Biochemist: How does an antibody grip a mostly helical surface where greasy side chains lie among charged ones? The target is acyl carrier protein from Paenibacillus: MTLKEIVADILAIPDKETIHEDLSPQNAPEWTSLKHIKLITTIEDTYKVKFSFKEVKSLKNLAAFITVLKSKGVSNEIFE

The starting antibody Fv, numbered sequentially along each chain, is: VH: QVQLQESGPGLVKPSETLSLTCTVSGFSISDYLVHWVRQAPGKGLEWLGVIGGDDFKFYNTPFTSRLTISVDTSKNQFSLKLSSVTAADTAVYYCAREEDFSFDHWGQGTLVTVSS VL: EIVLTQSPDFQSVTPKEKVTITCRASQSDDYDIHWYQQKPDQSPKLLIKHTSELASGIPSRFSGSGSGTDFTLTINSLEAEDAATYYCQQQDKVVATFGQGTKLEIK

Predicted complex (target, then binder):
């Protein structure tokens, strides 16, 4: 399951192709505090990774998720 | 104005199920997490679990077999059920709203006494 | 699992003096600590969020600091109304943990 598919599912975005790297709570009203926690926990479970608290604080937009996930060695195919 | 209020019976018999509600107002339950926390008389705060308005939830490990937390969005209510209670479950029970990892609003709490 | 240990458990304090309460986390992962005040027969009240940020409506005599495993709540000129039990808290994504509490009484 790709990262954009997870984001679209959790945020209830109908068309994942509208999702871009600068998507954030500030520019996406669907990205509420509850949804933010669900994104973090779902991504951890799906990709078998753990975010440290420092990393969680840095997750301010989709680009930040991509950066941290790459540093953890996840497959490049999830970023499609 | 953000408000949370706990309610339920003040006395529960041993081995029965403790049942509480947390009624909220002043915020959208779809946007926030609500936590349940209890405090035995003269003791510290003990975290029980968390729930969101879309029924996302997580329980503190010691309670996973006895605790059920739920939400009724039509009533702006969260509910807690704790089965097989003993005197050790006597406590003041709080619900609290989370904002960005801290609990910015708390209910007034409700005392539940487990006694024969 | 994270354990938060507060010191001291109890302190008898004199008004207008500086009071320091500590919270130690069993593991370091750059966690923020939040602080709560609980007066007798009242619910907890958020004082400090994210280690050092004053919550809305909290007097400036309260401050927080720390990093790693060691965190501090400071009251810089204690007032009689500050007699309460103080709790630190952190949250690991969804799991919250509280310290055991520090009770302050006015001498």
């Amino acid at each position: 399951m790709t990262l954009k598919e997870i984001v679209a599912d959790i945020l209830a975005i109908p068309d994942k192709e509208t999702i871009h790297e600068d998507l954030s709570p500030q520019n996406a009203p669907e990205w509420t505090s509850l949804k933010h926690i669900k994104l973090i926990t779902t991504i951890e479970d799906t990709y078998k990774v753990k975010f440290s608290f420092k990393e969680v604080k840095s997750l301010k937009n989709l680009a930040a998720f991509i950066t941290v996930l790459k540093s953890k060695g996840v497959s490049n195919e999830i970023f499609e | 104005q953000v408000q949370l209020q706990e309610s339920g019976p003040g006395l529960v018999k041993p081995s029965e199920t403790l049942s509480l509600t947390c009624t909220v107002s002043g915020f959208s339950i779809s946007d926030y997490l609500v936590h349940w926390v209890r405090q035995a008389p003269g003791k510290g705060l003990e975290w029980l679990g968390v729930i969101g308005g879309d029924d996302f939830k997580f329980y503190n490990t010691p309670f996973t077999s006895r605790l059920t937390i739920s939400v009724d969005t039509s009533k702006n209510q969260f509910s807690l059920k704790l089965s097989s209670v003993t005197a050790a479950d006597t406590a003041v029970y709080y619900c609290a709203r989370e904002e960005d990892f801290s609990f910015d609003h708390w209910g007034q709490g409700t005392l539940v006494t487990v006694s024969s | 699992e994270i354990v938060l240990t507060q010191s001291p458990d109890f302190q008898s304090v004199t008004p207008k003096e500086k009071v320091t309460i500590t919270c130690r986390a069993s593991q370091s992962d750059d966690y923020d600590i939040h602080w709560y005040q609980q007066k007798p027969d009242q619910s907890p009240k958020l004082l400090i969020k994210h280690t050092s940020e004053l919550a809305s409506g909290i007097p400036s005599r309260f401050s927080g600091s720390g990093s790693g495993t060691d965190f501090t709540l400071t009251i810089n000129s204690l007032e009689a109304e500050d007699a309460a039990t103080y709790y630190c808290q952190q949250q690991d994504k969804v799991v919250a943990t509280f310290g055991q509490g520090t009770k302050l009484e006015i001498k």

Structural biologist: Every complex here is modeled, and every binding outcome is a prediction drawn from those models, not a measurement. The target offers hydrophobic Leu34, Ile37, Ile40, Phe53 and Val56, alongside Glu44 and several lysines.

Biochemist: The first step changes heavy Leu33 to Met and heavy Phe101 to Ile. The leucine rests against target Leu34 and Ile37, the phenylalanine against target Ile37, Phe53 and Val56. Does the variant hold on as well as before?

Structural biologist: No, it is predicted to hold less well. No reliable pose emerges, and this step cannot separate the two substitutions.

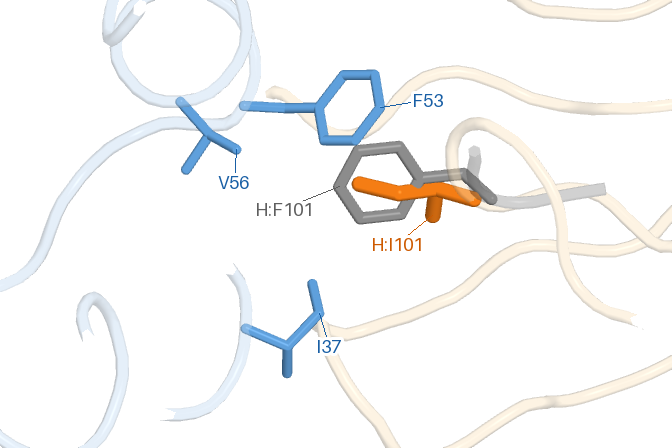
Heavy Phe101 to Ile beside target Ile37, Phe53 and Val56, with the old side chain gray, the new one orange and target residues blue. These views use one predicted model apiece and draw its polar contacts as dashes; only those that persist from model to model count as bonds in the text.

Biochemist: Light Lys93, in CDR-L3, lies against target Ile40 and Phe51, salt-bridges Glu44 and hydrogen-bonds to the Phe51 backbone. Is Lys93 to Met bad news?

Structural biologist: Yes, predicted binding falls, and the placement becomes uncertain. Methionine has similar length but no charged amine, so the polar interactions probably matter.

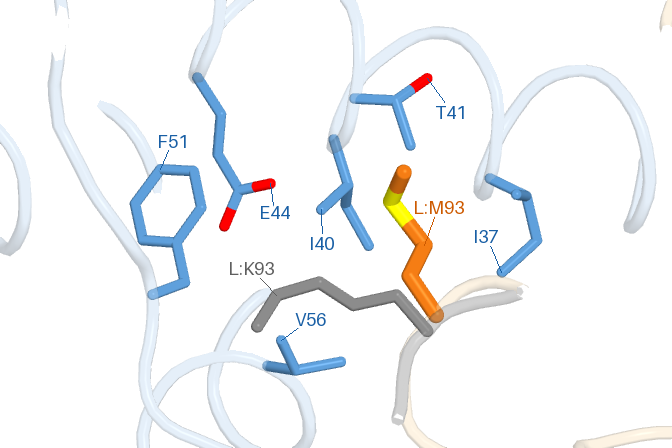
Light Lys93 to Met, overlaid on the earlier pose near target Ile40, Glu44 and Phe51.

Biochemist: Heavy Ser30, in CDR-H1, only grazes target Thr32 and Leu34. Does Ser30 to Ala make a stronger binder?

Structural biologist: No, it is predicted to bind about as well. Alanine still brushes Leu34, and the hydroxyl seems to contribute little. Serine stays.

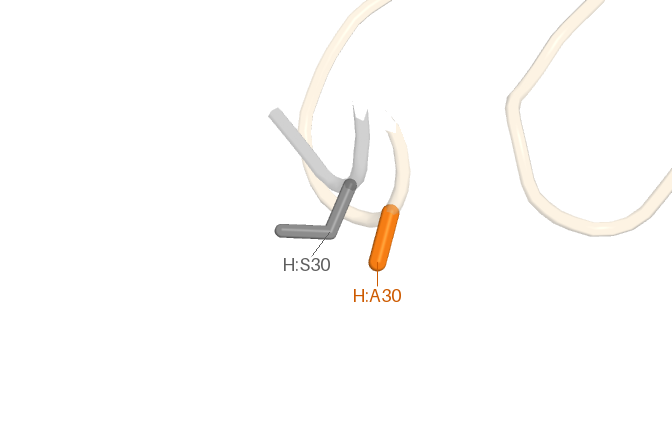
Heavy Ser30 to Ala, with no target residue near enough to draw.

Biochemist: Heavy Phe101 to Ile alone removes the CDR-H3 ring touching target Ile37, Phe53 and Val56. Does that hold more tightly?

Structural biologist: Seemingly not; its modeled grip loosens, with no dependable pose. The shorter, branched isoleucine may be unable to span that hydrophobic patch.

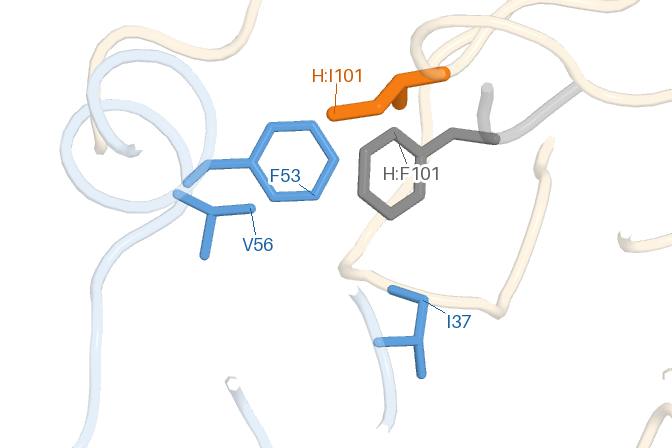
Heavy Phe101 to Ile beside target Ile37, Phe53 and Val56.

Biochemist: Say we combine heavy Asp31 to Val with light Gln91 to Ile. The aspartate skims target Thr32, Ser33 and Leu34, and the glutamine skims target Phe53. Gain, loss or no real change?

Structural biologist: A predicted gain, and this becomes the working design. Heavy Val31 settles against Thr32 and makes a backbone-to-backbone hydrogen bond with Leu34, while light Ile91 hardly reaches Phe53. CDR-H1 may sit more snugly, but neither substitution can be credited alone.

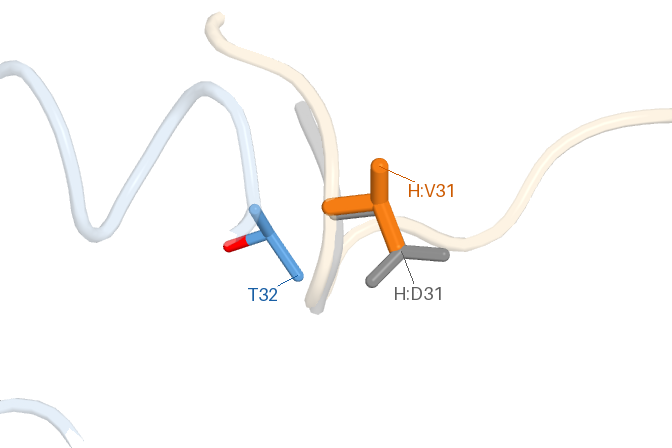
Heavy Asp31 to Val beside target Thr32.

Biochemist: Light Lys93 keeps its partners and now also touches target Val56. With Lys93 to Trp, does the antibody hold on as well?

Structural biologist: No, it is predicted to hold far less well, and no trustworthy pose results. The indole cannot form the salt bridge and may crowd the site.

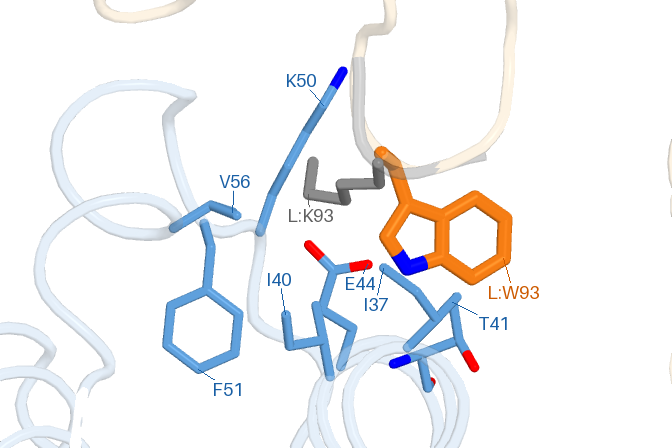
Light Lys93 to Trp, overlaid on the earlier pose near target Ile40, Glu44, Phe51 and Val56.

Biochemist: Is heavy Gly53 to Ser with heavy Phe101 to Ile bad news? The CDR-H2 glycine grazes target Leu34, and the ring here leans on target Ile37.

Structural biologist: Yes, computed binding declines. Serine still grazes Leu34, but isoleucine finds no lasting contact, although light Val94 picks up Ile37. Losing the ring is the likely cause, given its earlier effect alone.

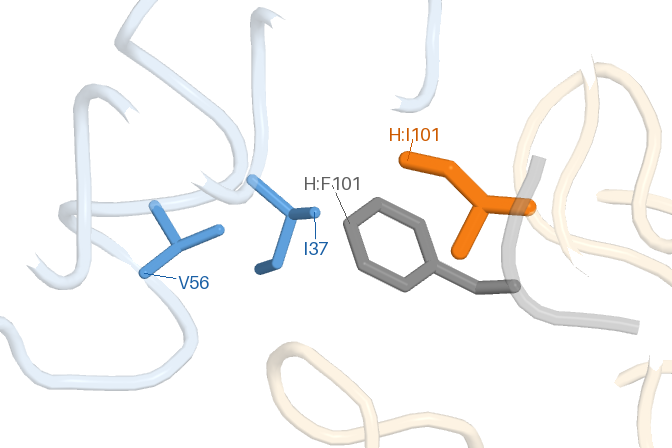
Heavy Phe101 to Ile beside target Ile37 and Val56.

Biochemist: Heavy Phe56, in CDR-H2, covers target Leu34, Ile37 and Lys38. Is the Phe56 to Val variant a stronger binder?

Structural biologist: No, it is predicted to be much weaker, and cannot be placed reliably. Valine is probably too small to cover that stretch of helix.

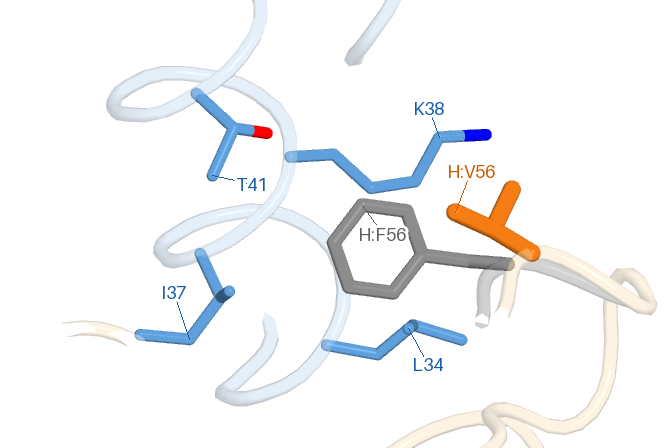
Heavy Phe56 to Val, overlaid on the earlier pose near target Leu34, Ile37 and Lys38.

Biochemist: Take heavy Asp54 to Phe with light Asp32 to Met. The first aspartate touches target Leu34 and salt-bridges Lys38; the second touches target Phe53 and salt-bridges Lys57. Is the hold tighter?

Structural biologist: Seemingly not; the predicted grip loosens sharply, leaving the pose uncertain. Neither replacement can pair with a lysine's charge, a plausible cause, though their individual shares are unknown.

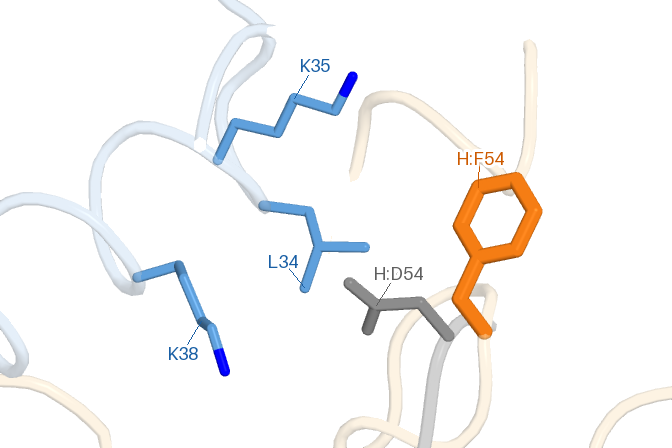
Heavy Asp54 to Phe beside target Leu34, Lys35 and Lys38.

Biochemist: If we changed heavy Leu33 to Tyr, where it meets target Leu34 and Ile37, would binding suffer?

Structural biologist: Yes, predicted binding suffers badly. Without a credible pose, I can only infer that the larger, hydroxyl-bearing ring fits poorly against those aliphatic side chains.

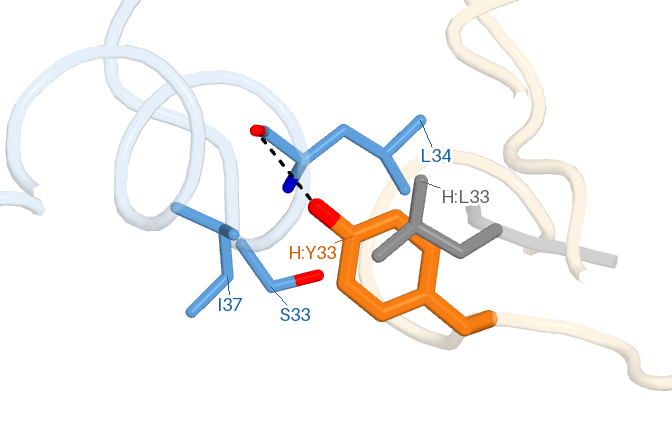
Heavy Leu33 to Tyr beside target Ser33, Leu34 and Ile37.

Biochemist: Say we change heavy Tyr32 to Asn, at a CDR-H1 position with no consistent target contact. Gain, loss or no real change?

Structural biologist: A predicted gain, which joins the working design. Asparagine only brushes target Ser33 and Leu34, so the contacts hardly explain it. Perhaps the smaller residue lets the loop settle.

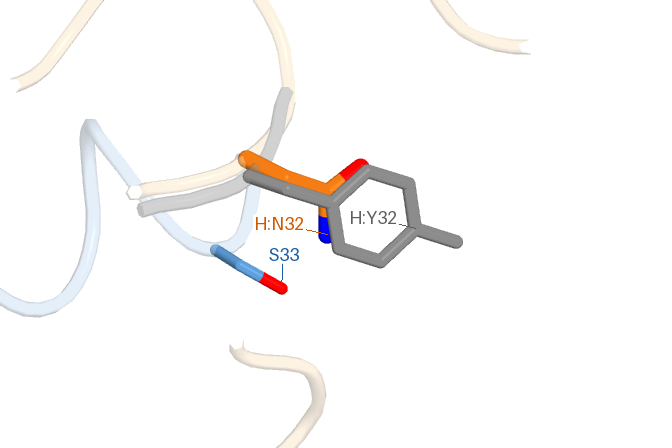
Heavy Tyr32 to Asn beside target Ser33.

Biochemist: Heavy Phe101 now rests on target Ile37 and Val56. Does Phe101 to Trp hold on as well?

Structural biologist: Yes, about as well in the prediction. Tryptophan meets the same residues, suggesting that either aromatic ring serves. The working design keeps phenylalanine.

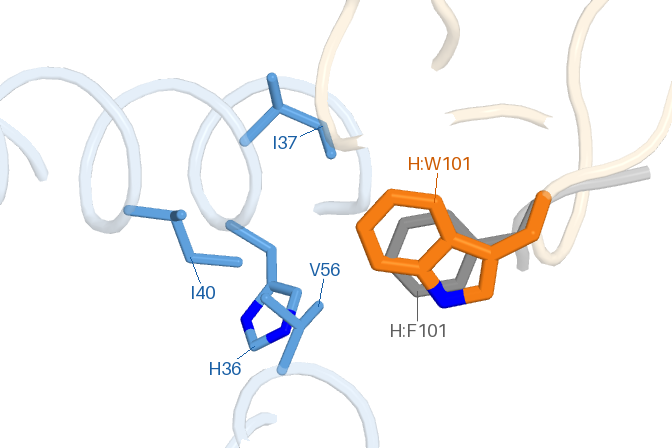
Heavy Phe101 to Trp beside target His36, Ile37, Ile40 and Val56.

Biochemist: Light Tyr31, in CDR-L1, lies against target Phe53. Is Tyr31 to Met bad news?

Structural biologist: No, it is good news for predicted binding, and it carries forward. Methionine still meets Phe53, while light Asp29 loses its contact with target Ser52 and its hydrogen bond to the Phe53 backbone. A flexible thioether may fit the ring better, but the contacts alone do not explain the gain.

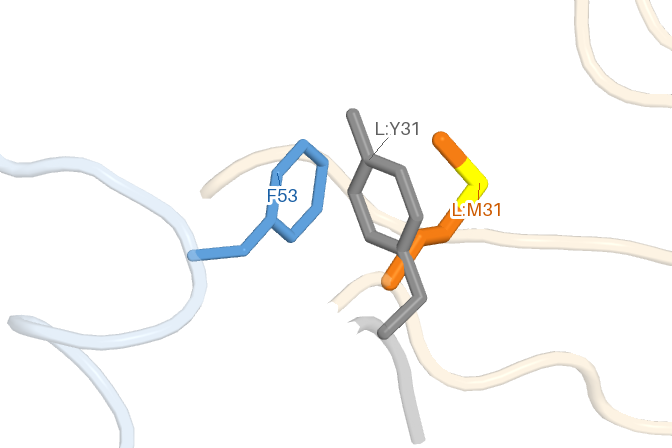
Light Tyr31 to Met beside target Phe53.

Biochemist: On this new background, heavy Phe101 still touches target Ile37 and Val56. Is Phe101 to Trp stronger here?

Structural biologist: No, predicted binding is about the same. Tryptophan additionally reaches target Ile40, apparently to no net advantage, so phenylalanine remains.

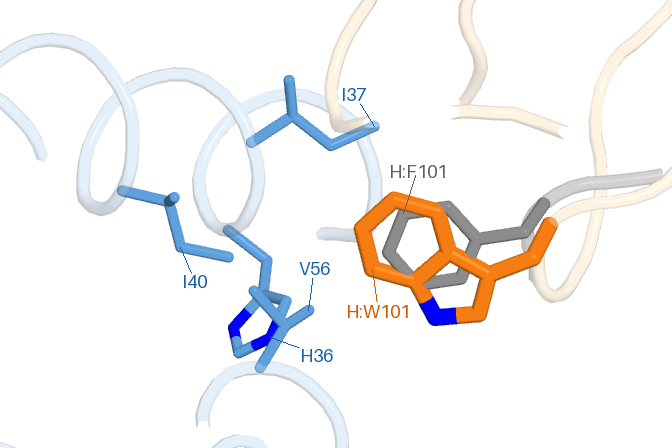
Heavy Phe101 to Trp beside target His36, Ile37, Ile40 and Val56.

Biochemist: Heavy Ser30 now hydrogen-bonds through its backbone to target Thr32. Does Ser30 to Asn hold more tightly?

Structural biologist: Seemingly not; its modeled grip stays similar. The bond persists, presumably because it needs no particular side chain, which fits the alanine result. Serine is retained.

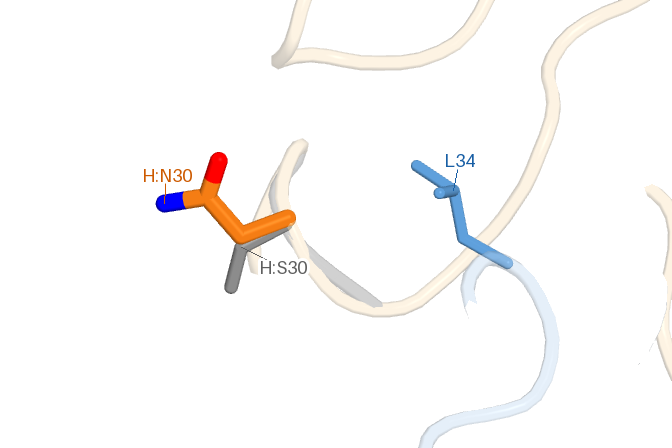
Heavy Ser30 to Asn beside target Leu34.

Biochemist: Consider heavy Val31 to Asp with light Lys93 to Arg. The valine touches target Thr32 and makes backbone bonds with Ser33 and Leu34. The lysine lies along target Ile40, Glu44, Phe51 and Val56, with its salt bridge and hydrogen bond. Would binding suffer?

Structural biologist: Yes, predicted binding drops steeply. Aspartate keeps Thr32 but loses the backbone bonds. Arginine keeps both polar interactions, yet loses the packing and brings its positive charge near target Lys50. Heavy Leu33 and Phe56 also slip off target Ile37, which light Val94 now touches. The interface seems to shift, and either substitution could be responsible.

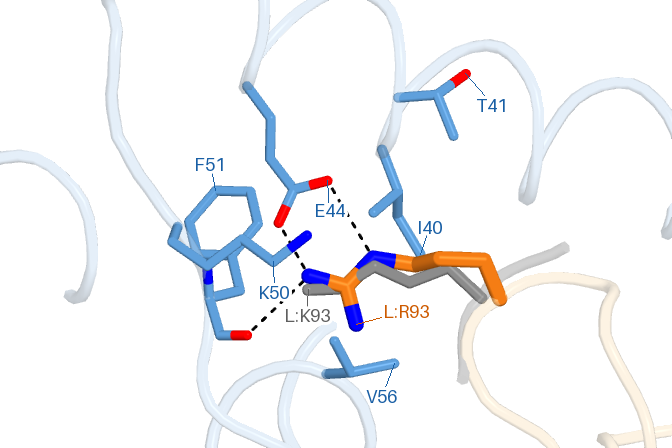
Light Lys93 to Arg beside target Ile40, Glu44, Lys50, Phe51 and Val56.

Biochemist: Which design comes out best overall?

Structural biologist: The one carrying heavy Asp31 to Val, heavy Tyr32 to Asn, light Tyr31 to Met and light Gln91 to Ile. It is predicted to bind far better than the start, with a confidently modeled interface: VH: QVQLQESGPGLVKPSETLSLTCTVSGFSISVNLVHWVRQAPGKGLEWLGVIGGDDFKFYNTPFTSRLTISVDTSKNQFSLKLSSVTAADTAVYYCAREEDFSFDHWGQGTLVTVSS VL: EIVLTQSPDFQSVTPKEKVTITCRASQSDDMDIHWYQQKPDQSPKLLIKHTSELASGIPSRFSGSGSGTDFTLTINSLEAEDAATYYCQQIDKVVATFGQGTKLEIK

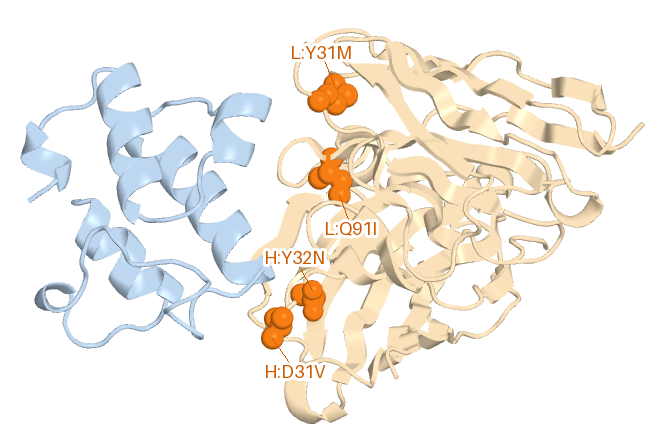
The whole final complex, with the target pale blue, the binder pale orange and side chains that differ from the start as orange spheres.

Biochemist: So what does this target want from a binder?

Structural biologist: The predictions favor hydrophobic cover over target Leu34, Ile37 and Val56, from leucine at heavy 33, phenylalanine at heavy 56, and phenylalanine or tryptophan at heavy 101. Around that they favor matched charges: lysine at light 93 for target Glu44, and aspartates at heavy 54 and light 32 for target Lys38 and Lys57, though those aspartates are tested only together.

They also prefer methionine at light 31 against target Phe53, asparagine at heavy 32 and, as a pair, valine at heavy 31 with isoleucine at light 91. Heavy 30 tolerates alanine or asparagine. They argue against trading the heavy 56 or 101 rings for smaller branched side chains, putting tyrosine at heavy 33, or replacing the salt-bridging residues with hydrophobic ones.